# An antibody Fv against a bacterial DUF1858 domain-containing protein

The binder covers a surface of the DUF1858 domain-containing protein made of a cysteine-bearing loop and the helices around it, where nonpolar and charged side chains lie side by side. All structures and changes in binding here come from computation, not experiment.

Target sequence: MKKKKIEISLESNIMEIIENYPEAIEVFVEYNLPCVGCSAARYESIKDIVAEFGIDGDELIGKIKEGIN

Starting Fv: VH: EVQLQQSGPELVQPGASVKISCKTSGYISTYGMMHWVKQSHGKSLEWIGGIIRAIDLTSYKQSFKDKATLTVDKSSSTAYMELNSLTSEDSAVYYCATENGEYWGQGTLVTVSA VL: DILLTQSPAILSVSPGERVSFSCRASQSVHKYLHWFQQRINGSPRLLIEYANVLVSGIPSRFSGSGSGTDFTLTINSVESEDIADYYCQQFVSWTYTFGSGTKLEIK

Backbone model:
Amino acid sequence: MKKKKIEISLESNIMEIIENYPEAIEVFVEYNLPCVGCSAARYESIKDIVAEFGIDGDELIGKIKEGIN
Amino acid sequence: EVQLQQSGPELVQPGASVKISCKTSGYISTYGMMHWVKQSHGKSLEWIGGIIRAIDLTSYKQSFKDKATLTVDKSSSTAYMELNSLTSEDSAVYYCATENGEYWGQGTLVTVSA
Amino acid sequence: DILLTQSPAILSVSPGERVSFSCRASQSVHKYLHWFQQRINGSPRLLIEYANVLVSGIPSRFSGSGSGTDFTLTINSVESEDIADYYCQQFVSWTYTFGSGTKLEIK
Repeated sequence: MKKKKIEISLESNIMEIIENYPEAIEVFVEYNLPCVGCSAARYESIKDIVAEFGIDGDELIGKIKEGIN
Repeated sequence: EVQLQQSGPELVQPGASVKISCKTSGYISTYGMMHWVKQSHGKSLEWIGGIIRAIDLTSYKQSFKDKATLTVDKSSSTAYMELNSLTSEDSAVYYCATENGEYWGQGTLVTVSA
Repeated sequence: DILLTQSPAILSVSPGERVSFSCRASQSVHKYLHWFQQRINGSPRLLIEYANVLVSGIPSRFSGSGSGTDFTLTINSVESEDIADYYCQQFVSWTYTFGSGTKLEIK
């Protein structure tokens, strides 16, 4: 079975990440990010949410990538 | 089409408990928060709390933490809200809604008689 | 908790007039704000999401604007079916809140 592969970067859209890698939602919950399951997820990238909530974007991306494996 | 169907009206005595159901037909993501909202007669909407069904994560407004308990039965696509120790101030219409508020249940009237 | 203050409590206008609803947040909610319509005896209905995005199926006479703490819902030409209560709702935190509501009356 093939998973759709998308690049996970600061420009990645939140809803696209969750749709392709649902396990990422647990990481967003860990960081207390309310965009989980998506009131804002259609409109924001990782860059947007880390700037708005003062989070280390590389750390967040790393955590998401760990959960995908 | 997505629909949220709530259980029917309840007439209960003070001190009792009531459990309201909200059944989803059609597809919605279990990773979105399902919300519960109170509206007393003639009053504004008041958020009670929500549950992310996939991970059973709940969040409550502080004033409802000891009043409401949110649960989910994933096998039946049904969310529940239990209200305990009912008083006349709990008389209201209660709604369930999807994460972005795109779909709402029809509301469940709870009347607490003296 | 983040407080959402809607003013005025009641707007009374004639058909065809432009009307604006105000919502102010006690702290920045960025663009994490929805607008809802509730007609008498009805369930709430989502009009505008993410401050300014018109929801599919909602008439184009509705629009939203603002960010941070000050938000506006506008109906550019009010129709009789727009008689309803209007609520803003923030979702910037795990504890969501609704505004107090504004009732629209048509004369």

H: and L: mark the binder's heavy and light chains, and target residues have no prefix. Numbering is sequential along each chain.

At the start, the light chain reaches from P34 across A40, R42, Y43 and E44 to F53, while the heavy chain meets P22, I25, V29, G37 and C38.

## H:Y31W + L:E49M

H:Y31W + L:E49M is inferior to the start by the score. Framework residue L:E49 forms a salt bridge with R42 and a hydrogen bond with Y43, whereas methionine finds no lasting partner. In CDR-H1, tryptophan trades P22 and I25 for M15, I18 and E19. The pose shifts and H:E99 takes up R42, so the cost is hard to assign to either swap.

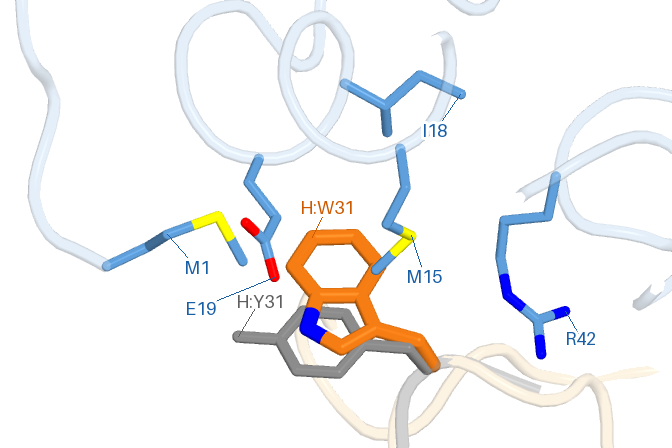
H:Y31W near M15, I18 and E19, with the old binder laid onto the new pose, the old side chain gray, the new one orange and target residues blue. Only one of the repeated predictions is pictured each time, with dashes for its possible hydrogen bonds; the text counts only contacts that most of the models share.

## H:N100D + L:Y50W

H:N100D + L:Y50W leaves the modelled interface about as good as before. In CDR-H3, aspartate turns a glancing contact into hydrogen bonds with S39, including its backbone. In CDR-L2, tryptophan still covers A40 and Y43 but gives up E44, which pairs with L:K31, while R42 passes from L:E49 to H:E99. Gains and losses may cancel, and the start remains the running best.

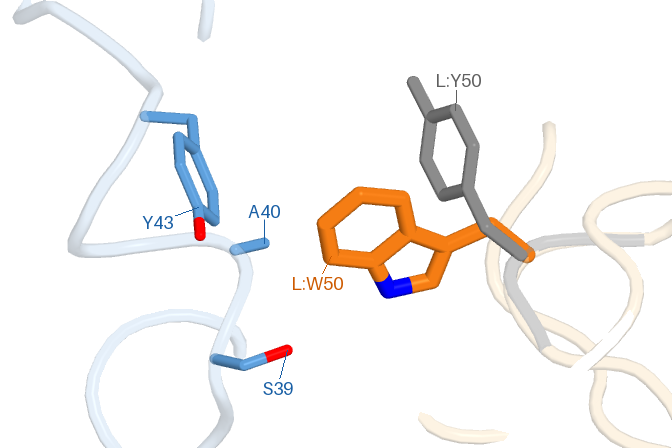
L:Y50W beside S39, A40 and Y43, with the old binder laid onto the new pose.

## H:L57R + L:V92F + L:W94Y

With H:L57R + L:V92F + L:W94Y, the modelled interface improves. In CDR-L3, phenylalanine replaces valine against F53, plausibly offering that ring a broader surface. The smaller L:Y94 releases V29 and V36, and hydrogen-bonds to the backbone of L33 instead of to N32. In CDR-H2, arginine lies against V29 as leucine does. No swap can be credited alone, and all three enter the running best.

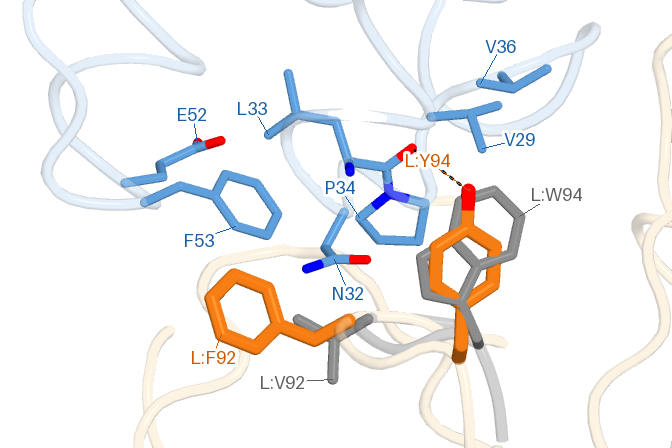
L:W94Y and L:V92F with N32, L33, P34 and F53.

## H:R57K + L:Y32N + L:F91K

The variant H:R57K + L:Y32N + L:F91K is less likely to bind, by the model. L:Y32 in CDR-L1 spans A40, E44, E52 and F53 and hydrogen-bonds to E52, but asparagine reaches only A40. In CDR-L3, L:K91 abandons S39 and A40. Since H:K57 keeps V29, the missing rings are the likelier cause.

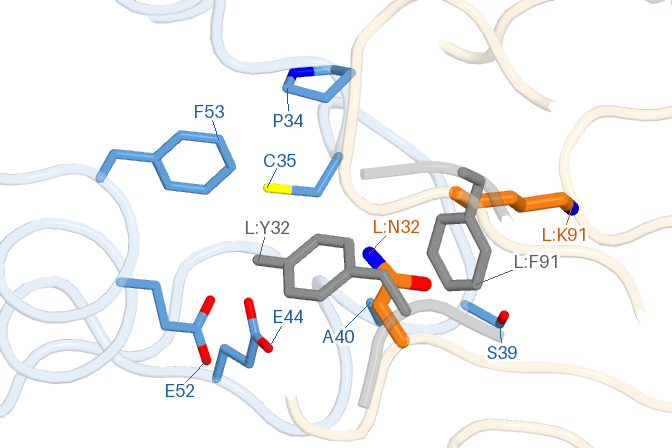
L:Y32N and L:F91K among S39, A40, E44, E52 and F53.

## H:I55N + H:E99L

By the score, H:I55N + H:E99L is level with the running best, which stays. Position H:55 in CDR-H2 only grazes the target with either residue. In CDR-H3, leucine cannot keep the glutamate's hydrogen bonds to S39 and rests on C38 instead. Neighbouring H:N100 picks up the S39 backbone, which may compensate.

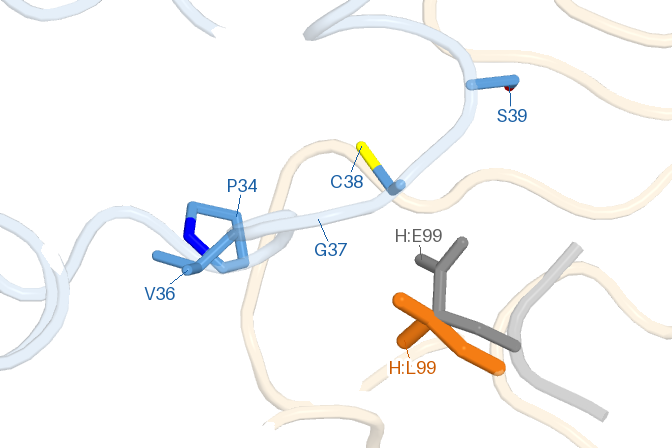
H:E99L next to G37, C38 and S39.

## H:Y31L + L:Y94F

H:Y31L + L:Y94F makes little difference to the modelled interface and is not kept. Leucine holds I25 and exchanges P22 for I18. Phenylalanine stays on L33 and P34 but loses N32 and the hydrogen bond to the L33 backbone. Nonpolar contact seems to be enough at both positions.

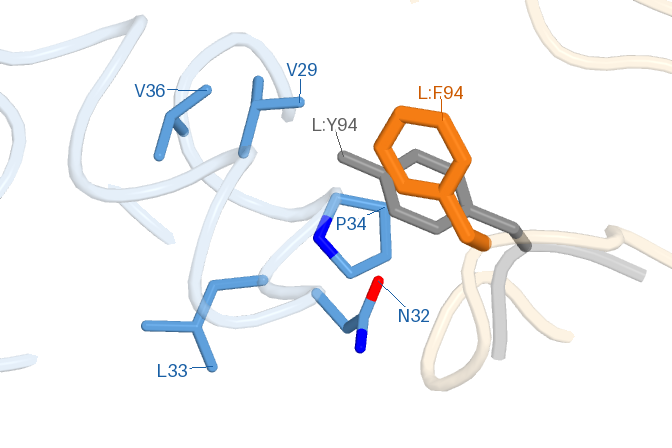
L:Y94F against N32, L33 and P34.

## H:E99P + L:Y50R

With H:E99P + L:Y50R, the modelled interface deteriorates. Proline loses the hydrogen bonds to S39 and may constrain CDR-H3. Arginine stays on A40 and Y43 but, despite its charge, does not pair with E44. Next door, L:E49 loses its bonds to R42 and Y43, and new salt bridges elsewhere appear not to make up the loss.

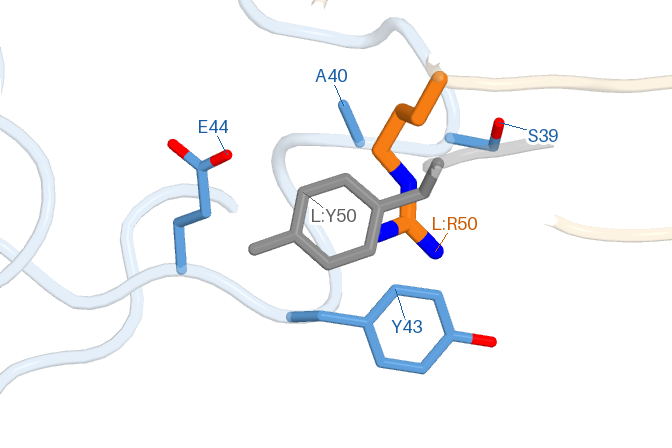
L:Y50R facing A40, Y43 and E44.

## H:A54L + L:F91Y

H:A54L + L:F91Y is superior by the score. The added hydroxyl lets L:Y91 hydrogen-bond to S39 while its ring lies on C38 and A40, a good match for a partly polar spot. In CDR-H2, leucine only brushes I25. The contacts point to the tyrosine without isolating it, and both swaps join the running best.

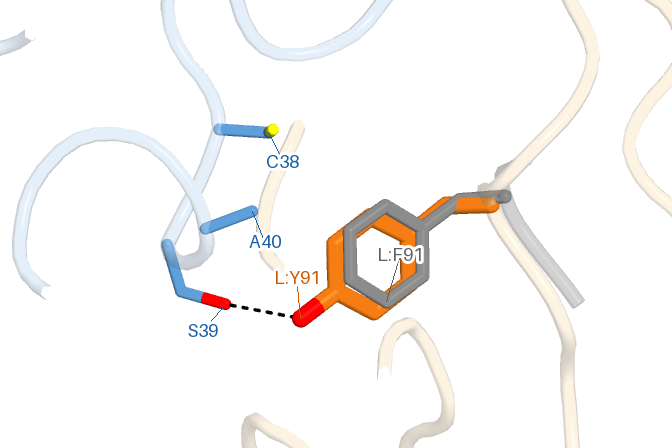
L:F91Y at C38, S39 and A40.

## H:N100D + L:Y50W + L:V53K

H:N100D + L:Y50W + L:V53K is about as likely to bind as the running best, by the model, and is set aside. Aspartate adds C38 and further hydrogen bonding to S39. Tryptophan covers A40, Y43 and E44 without the tyrosine's hydrogen bond, and in the same loop lysine takes over the valine's contact with Y43. L:Y32 loses packing against E44 and E52, perhaps offsetting the gains.

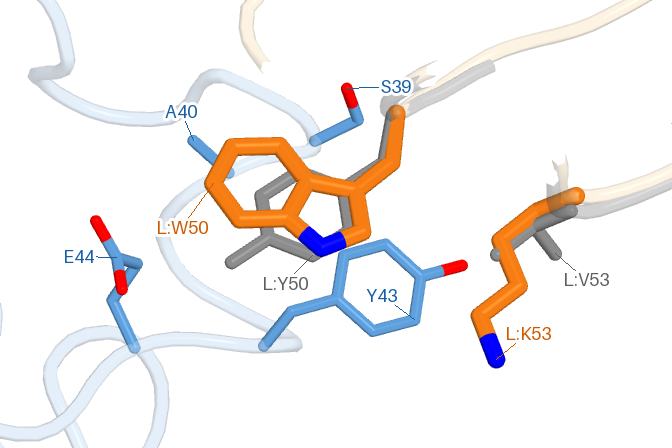
L:Y50W and L:V53K over A40, Y43 and E44.

## H:N100D + L:V53K

With H:N100D + L:V53K, the modelled interface holds steady, so neither swap is adopted. Aspartate again engages C38 and S39, this time adding a salt bridge to R42, and lysine stays on Y43. The contacts do not explain why these additions bring no gain.

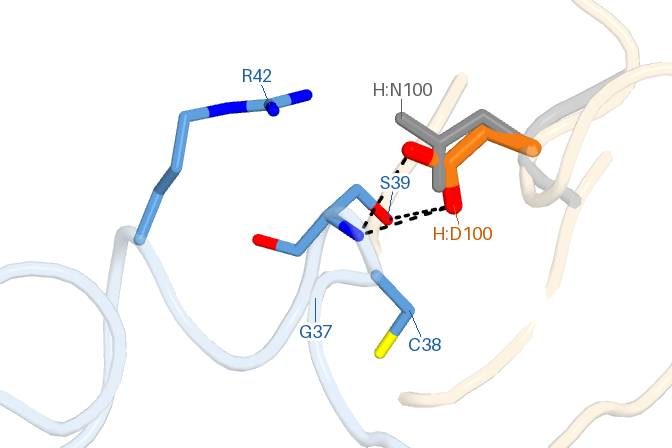
H:N100D near C38, S39 and R42.

## H:Y31F + L:V53K

H:Y31F + L:V53K is roughly equal by the score, and the running best stands. Phenylalanine keeps I18 and I25 and adds M15 and G37, again suggesting that this patch needs no hydroxyl. Lysine still meets Y43, probably through its aliphatic stem.

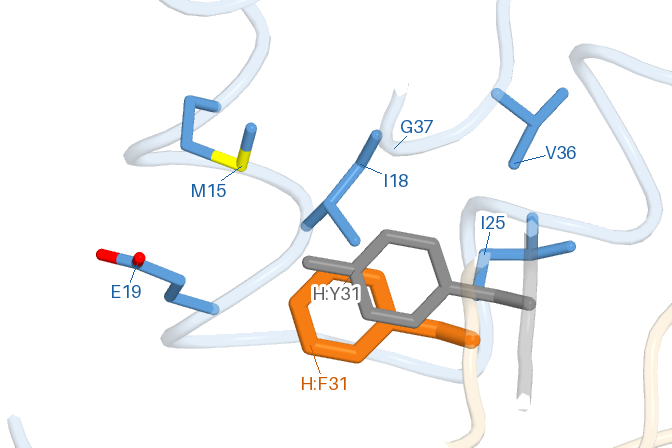
H:Y31F among M15, I18, I25 and G37.

## L:Y50K + L:Y94E

L:Y50K + L:Y94E is far less likely to bind, by the model. No reliable pose emerges, so only the old contacts can be read. The swaps remove one ring from A40, Y43 and E44 and another from N32, L33 and P34. Flexible, charged side chains are probably poor substitutes for that packing.

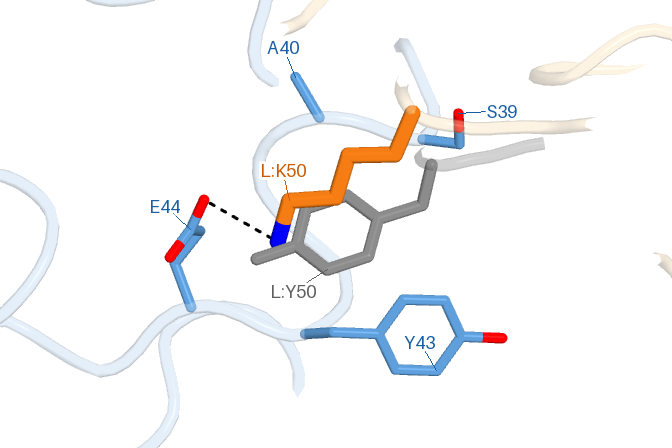
L:Y50K with S39, A40, Y43 and E44.

## H:G32S + L:E49P

Under H:G32S + L:E49P, the modelled interface deteriorates sharply. In CDR-H1, serine only skims G37, much as glycine does. Proline touches Y43 but forfeits the hydrogen bond to it and the salt bridge to R42, which turns to H:E102. Removing a glycine or adding a proline can also strain the backbone, so lost bonds may be only part of the cause.

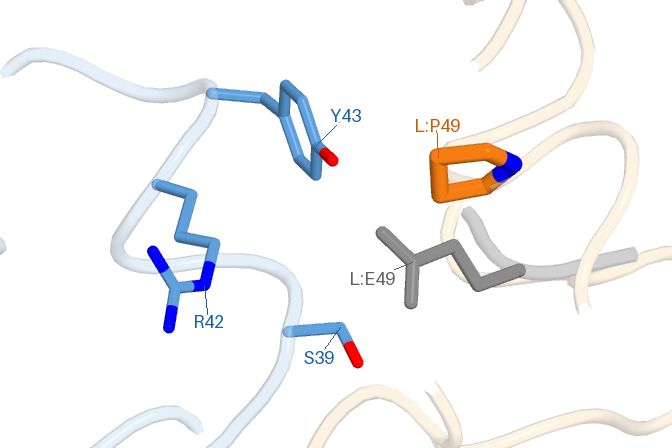
L:E49P beside S39, R42 and Y43.

## H:L54W + L:Y32F + L:Y50D

H:L54W + L:Y32F + L:Y50D is far inferior by the score. The binder cannot be placed with confidence, so any explanation is tentative. Phenylalanine lacks the hydroxyl that bonds to E52, aspartate replaces a ring with a negative charge where E44 lies, and tryptophan adds bulk near I25.

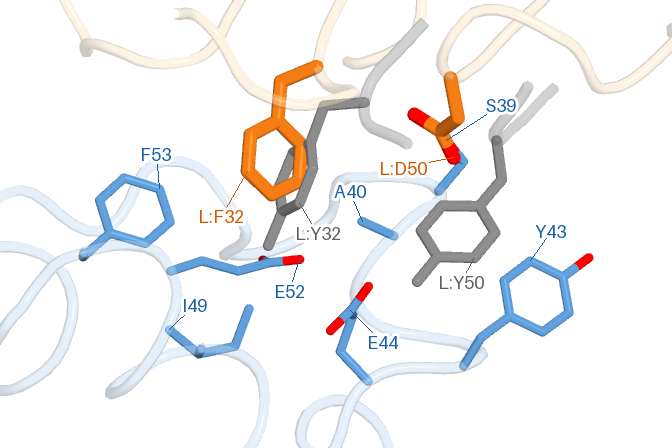
L:Y32F and L:Y50D with A40, Y43, E44, E52 and F53.

## H:N100D + L:S93I

H:N100D + L:S93I is more likely to bind, by the model, and becomes the running best. Aspartate adds C38 and hydrogen-bonds to the side chain of S39 as well as its backbone. In CDR-L3, isoleucine makes only faint contact with P34 and F53. Earlier variants with H:N100D come out level, so the isoleucine or the pairing may matter, although its sparse contacts do not show how.

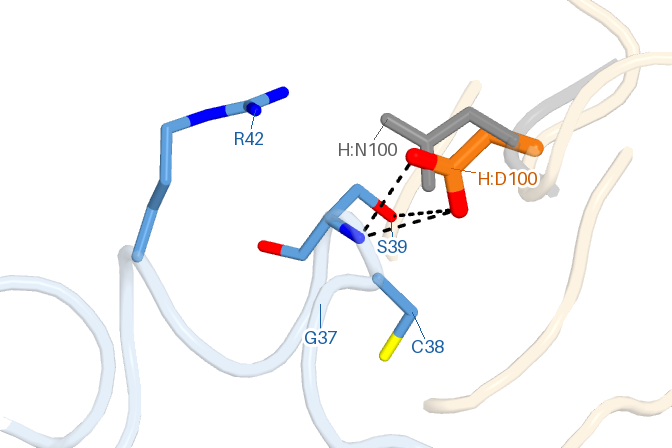
H:N100D alongside G37, C38, S39 and R42.

## L:Y32K + L:E49R

With L:Y32K + L:E49R, the modelled interface deteriorates greatly. Lysine gains salt bridges to E44 and E52 but loses the ring's packing, including C35 and F53. Arginine hydrogen-bonds to S39 yet puts a positive charge beside R42, and H:D100 loses its hydrogen bonds to S39. Repulsion and lost contacts plausibly outweigh the new ion pairs.

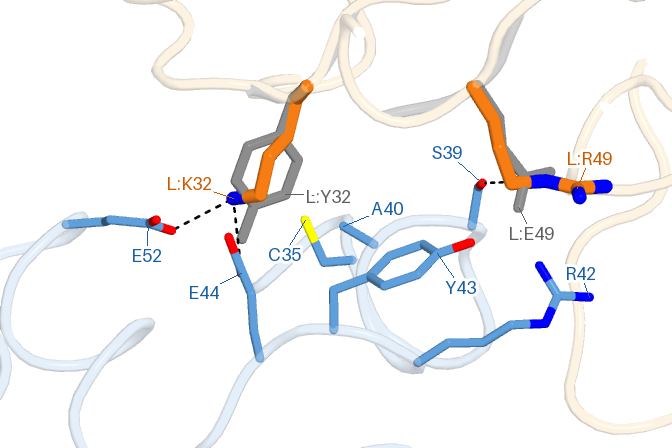
L:Y32K and L:E49R near S39, R42, E44 and E52.

## H:Y31W + L:Y50V

H:Y31W + L:Y50V is much less likely to bind, by the model. Tryptophan keeps I18 and I25. Valine reaches S39, A40 and Y43 but not E44, and the hydrogen bonds from L:E49 to Y43 and L:Y91 to S39 disappear. The lost ring is a likely cause, but both variants containing H:Y31W fare poorly, so its bulk may contribute.

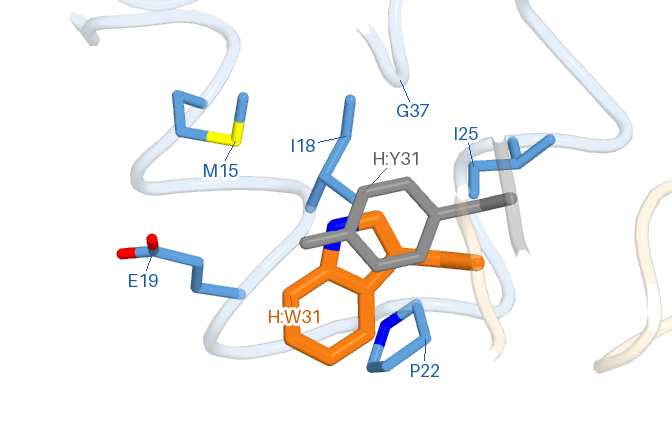
H:Y31W next to I18, P22 and I25.

## H:D100N + L:Y91W + L:Y96I

By the score, H:D100N + L:Y91W + L:Y96I is inferior by a wide margin. Asparagine and tryptophan both give up hydrogen bonding to S39, and the larger ring now lies on P34, G37 and C38. In CDR-L3, L:I96 loses the tyrosine's contact with P34, and L:Y94 comes off it too. The damage may therefore be shared between S39 and P34.

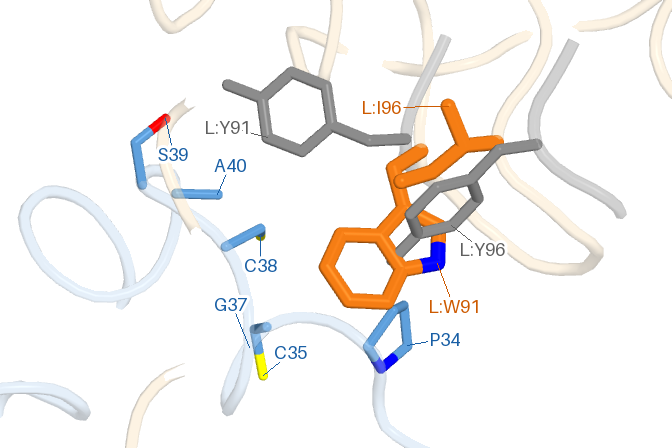
L:Y91W and L:Y96I around P34, G37, C38 and S39.

## The resulting design

The overall best combines H:A54L + H:L57R + H:N100D + L:F91Y + L:V92F + L:S93I + L:W94Y. It is far superior to the start by the score, and its predicted interface is moderately confident.

Final Fv: VH: EVQLQQSGPELVQPGASVKISCKTSGYISTYGMMHWVKQSHGKSLEWIGGIIRLIDRTSYKQSFKDKATLTVDKSSSTAYMELNSLTSEDSAVYYCATEDGEYWGQGTLVTVSA VL: DILLTQSPAILSVSPGERVSFSCRASQSVHKYLHWFQQRINGSPRLLIEYANVLVSGIPSRFSGSGSGTDFTLTINSVESEDIADYYCQQYFIYTYTFGSGTKLEIK

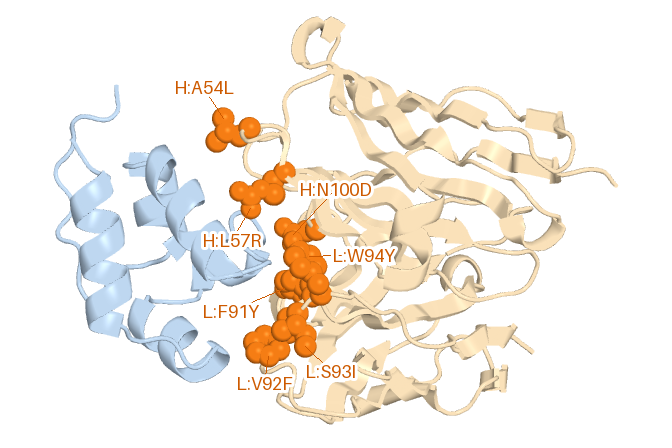
The whole final complex, with the target pale blue, the binder pale orange and side chains that differ from the start as orange spheres.

## What this target wants

Every variant combines swaps, so preferences at single positions are inferences. The predictions favor an aromatic light-chain face: tyrosine at L:32 reaching from C35 to E52 and F53, a ring at L:50 over A40 and Y43, phenylalanine at L:92 on F53, and rings at L:94 and L:96 on P34. Tryptophan at L:50 and phenylalanine at L:94 appear tolerated, suggesting that the ring matters more than the hydroxyl there.

Among polar contacts, they favor glutamate at L:49 for R42 and Y43, and hydrogen bonds to S39 from L:Y91 and H:D100, the latter accompanied by L:I93. There is more freedom at H:31, which accepts tyrosine, phenylalanine or leucine, and at H:55 and L:53.

The predictions argue against small or charged replacements for the light-chain rings, even when salt bridges result. They also disfavor variants with arginine at L:49 beside R42, proline at L:49 or H:99, or tryptophan at H:31 or L:91.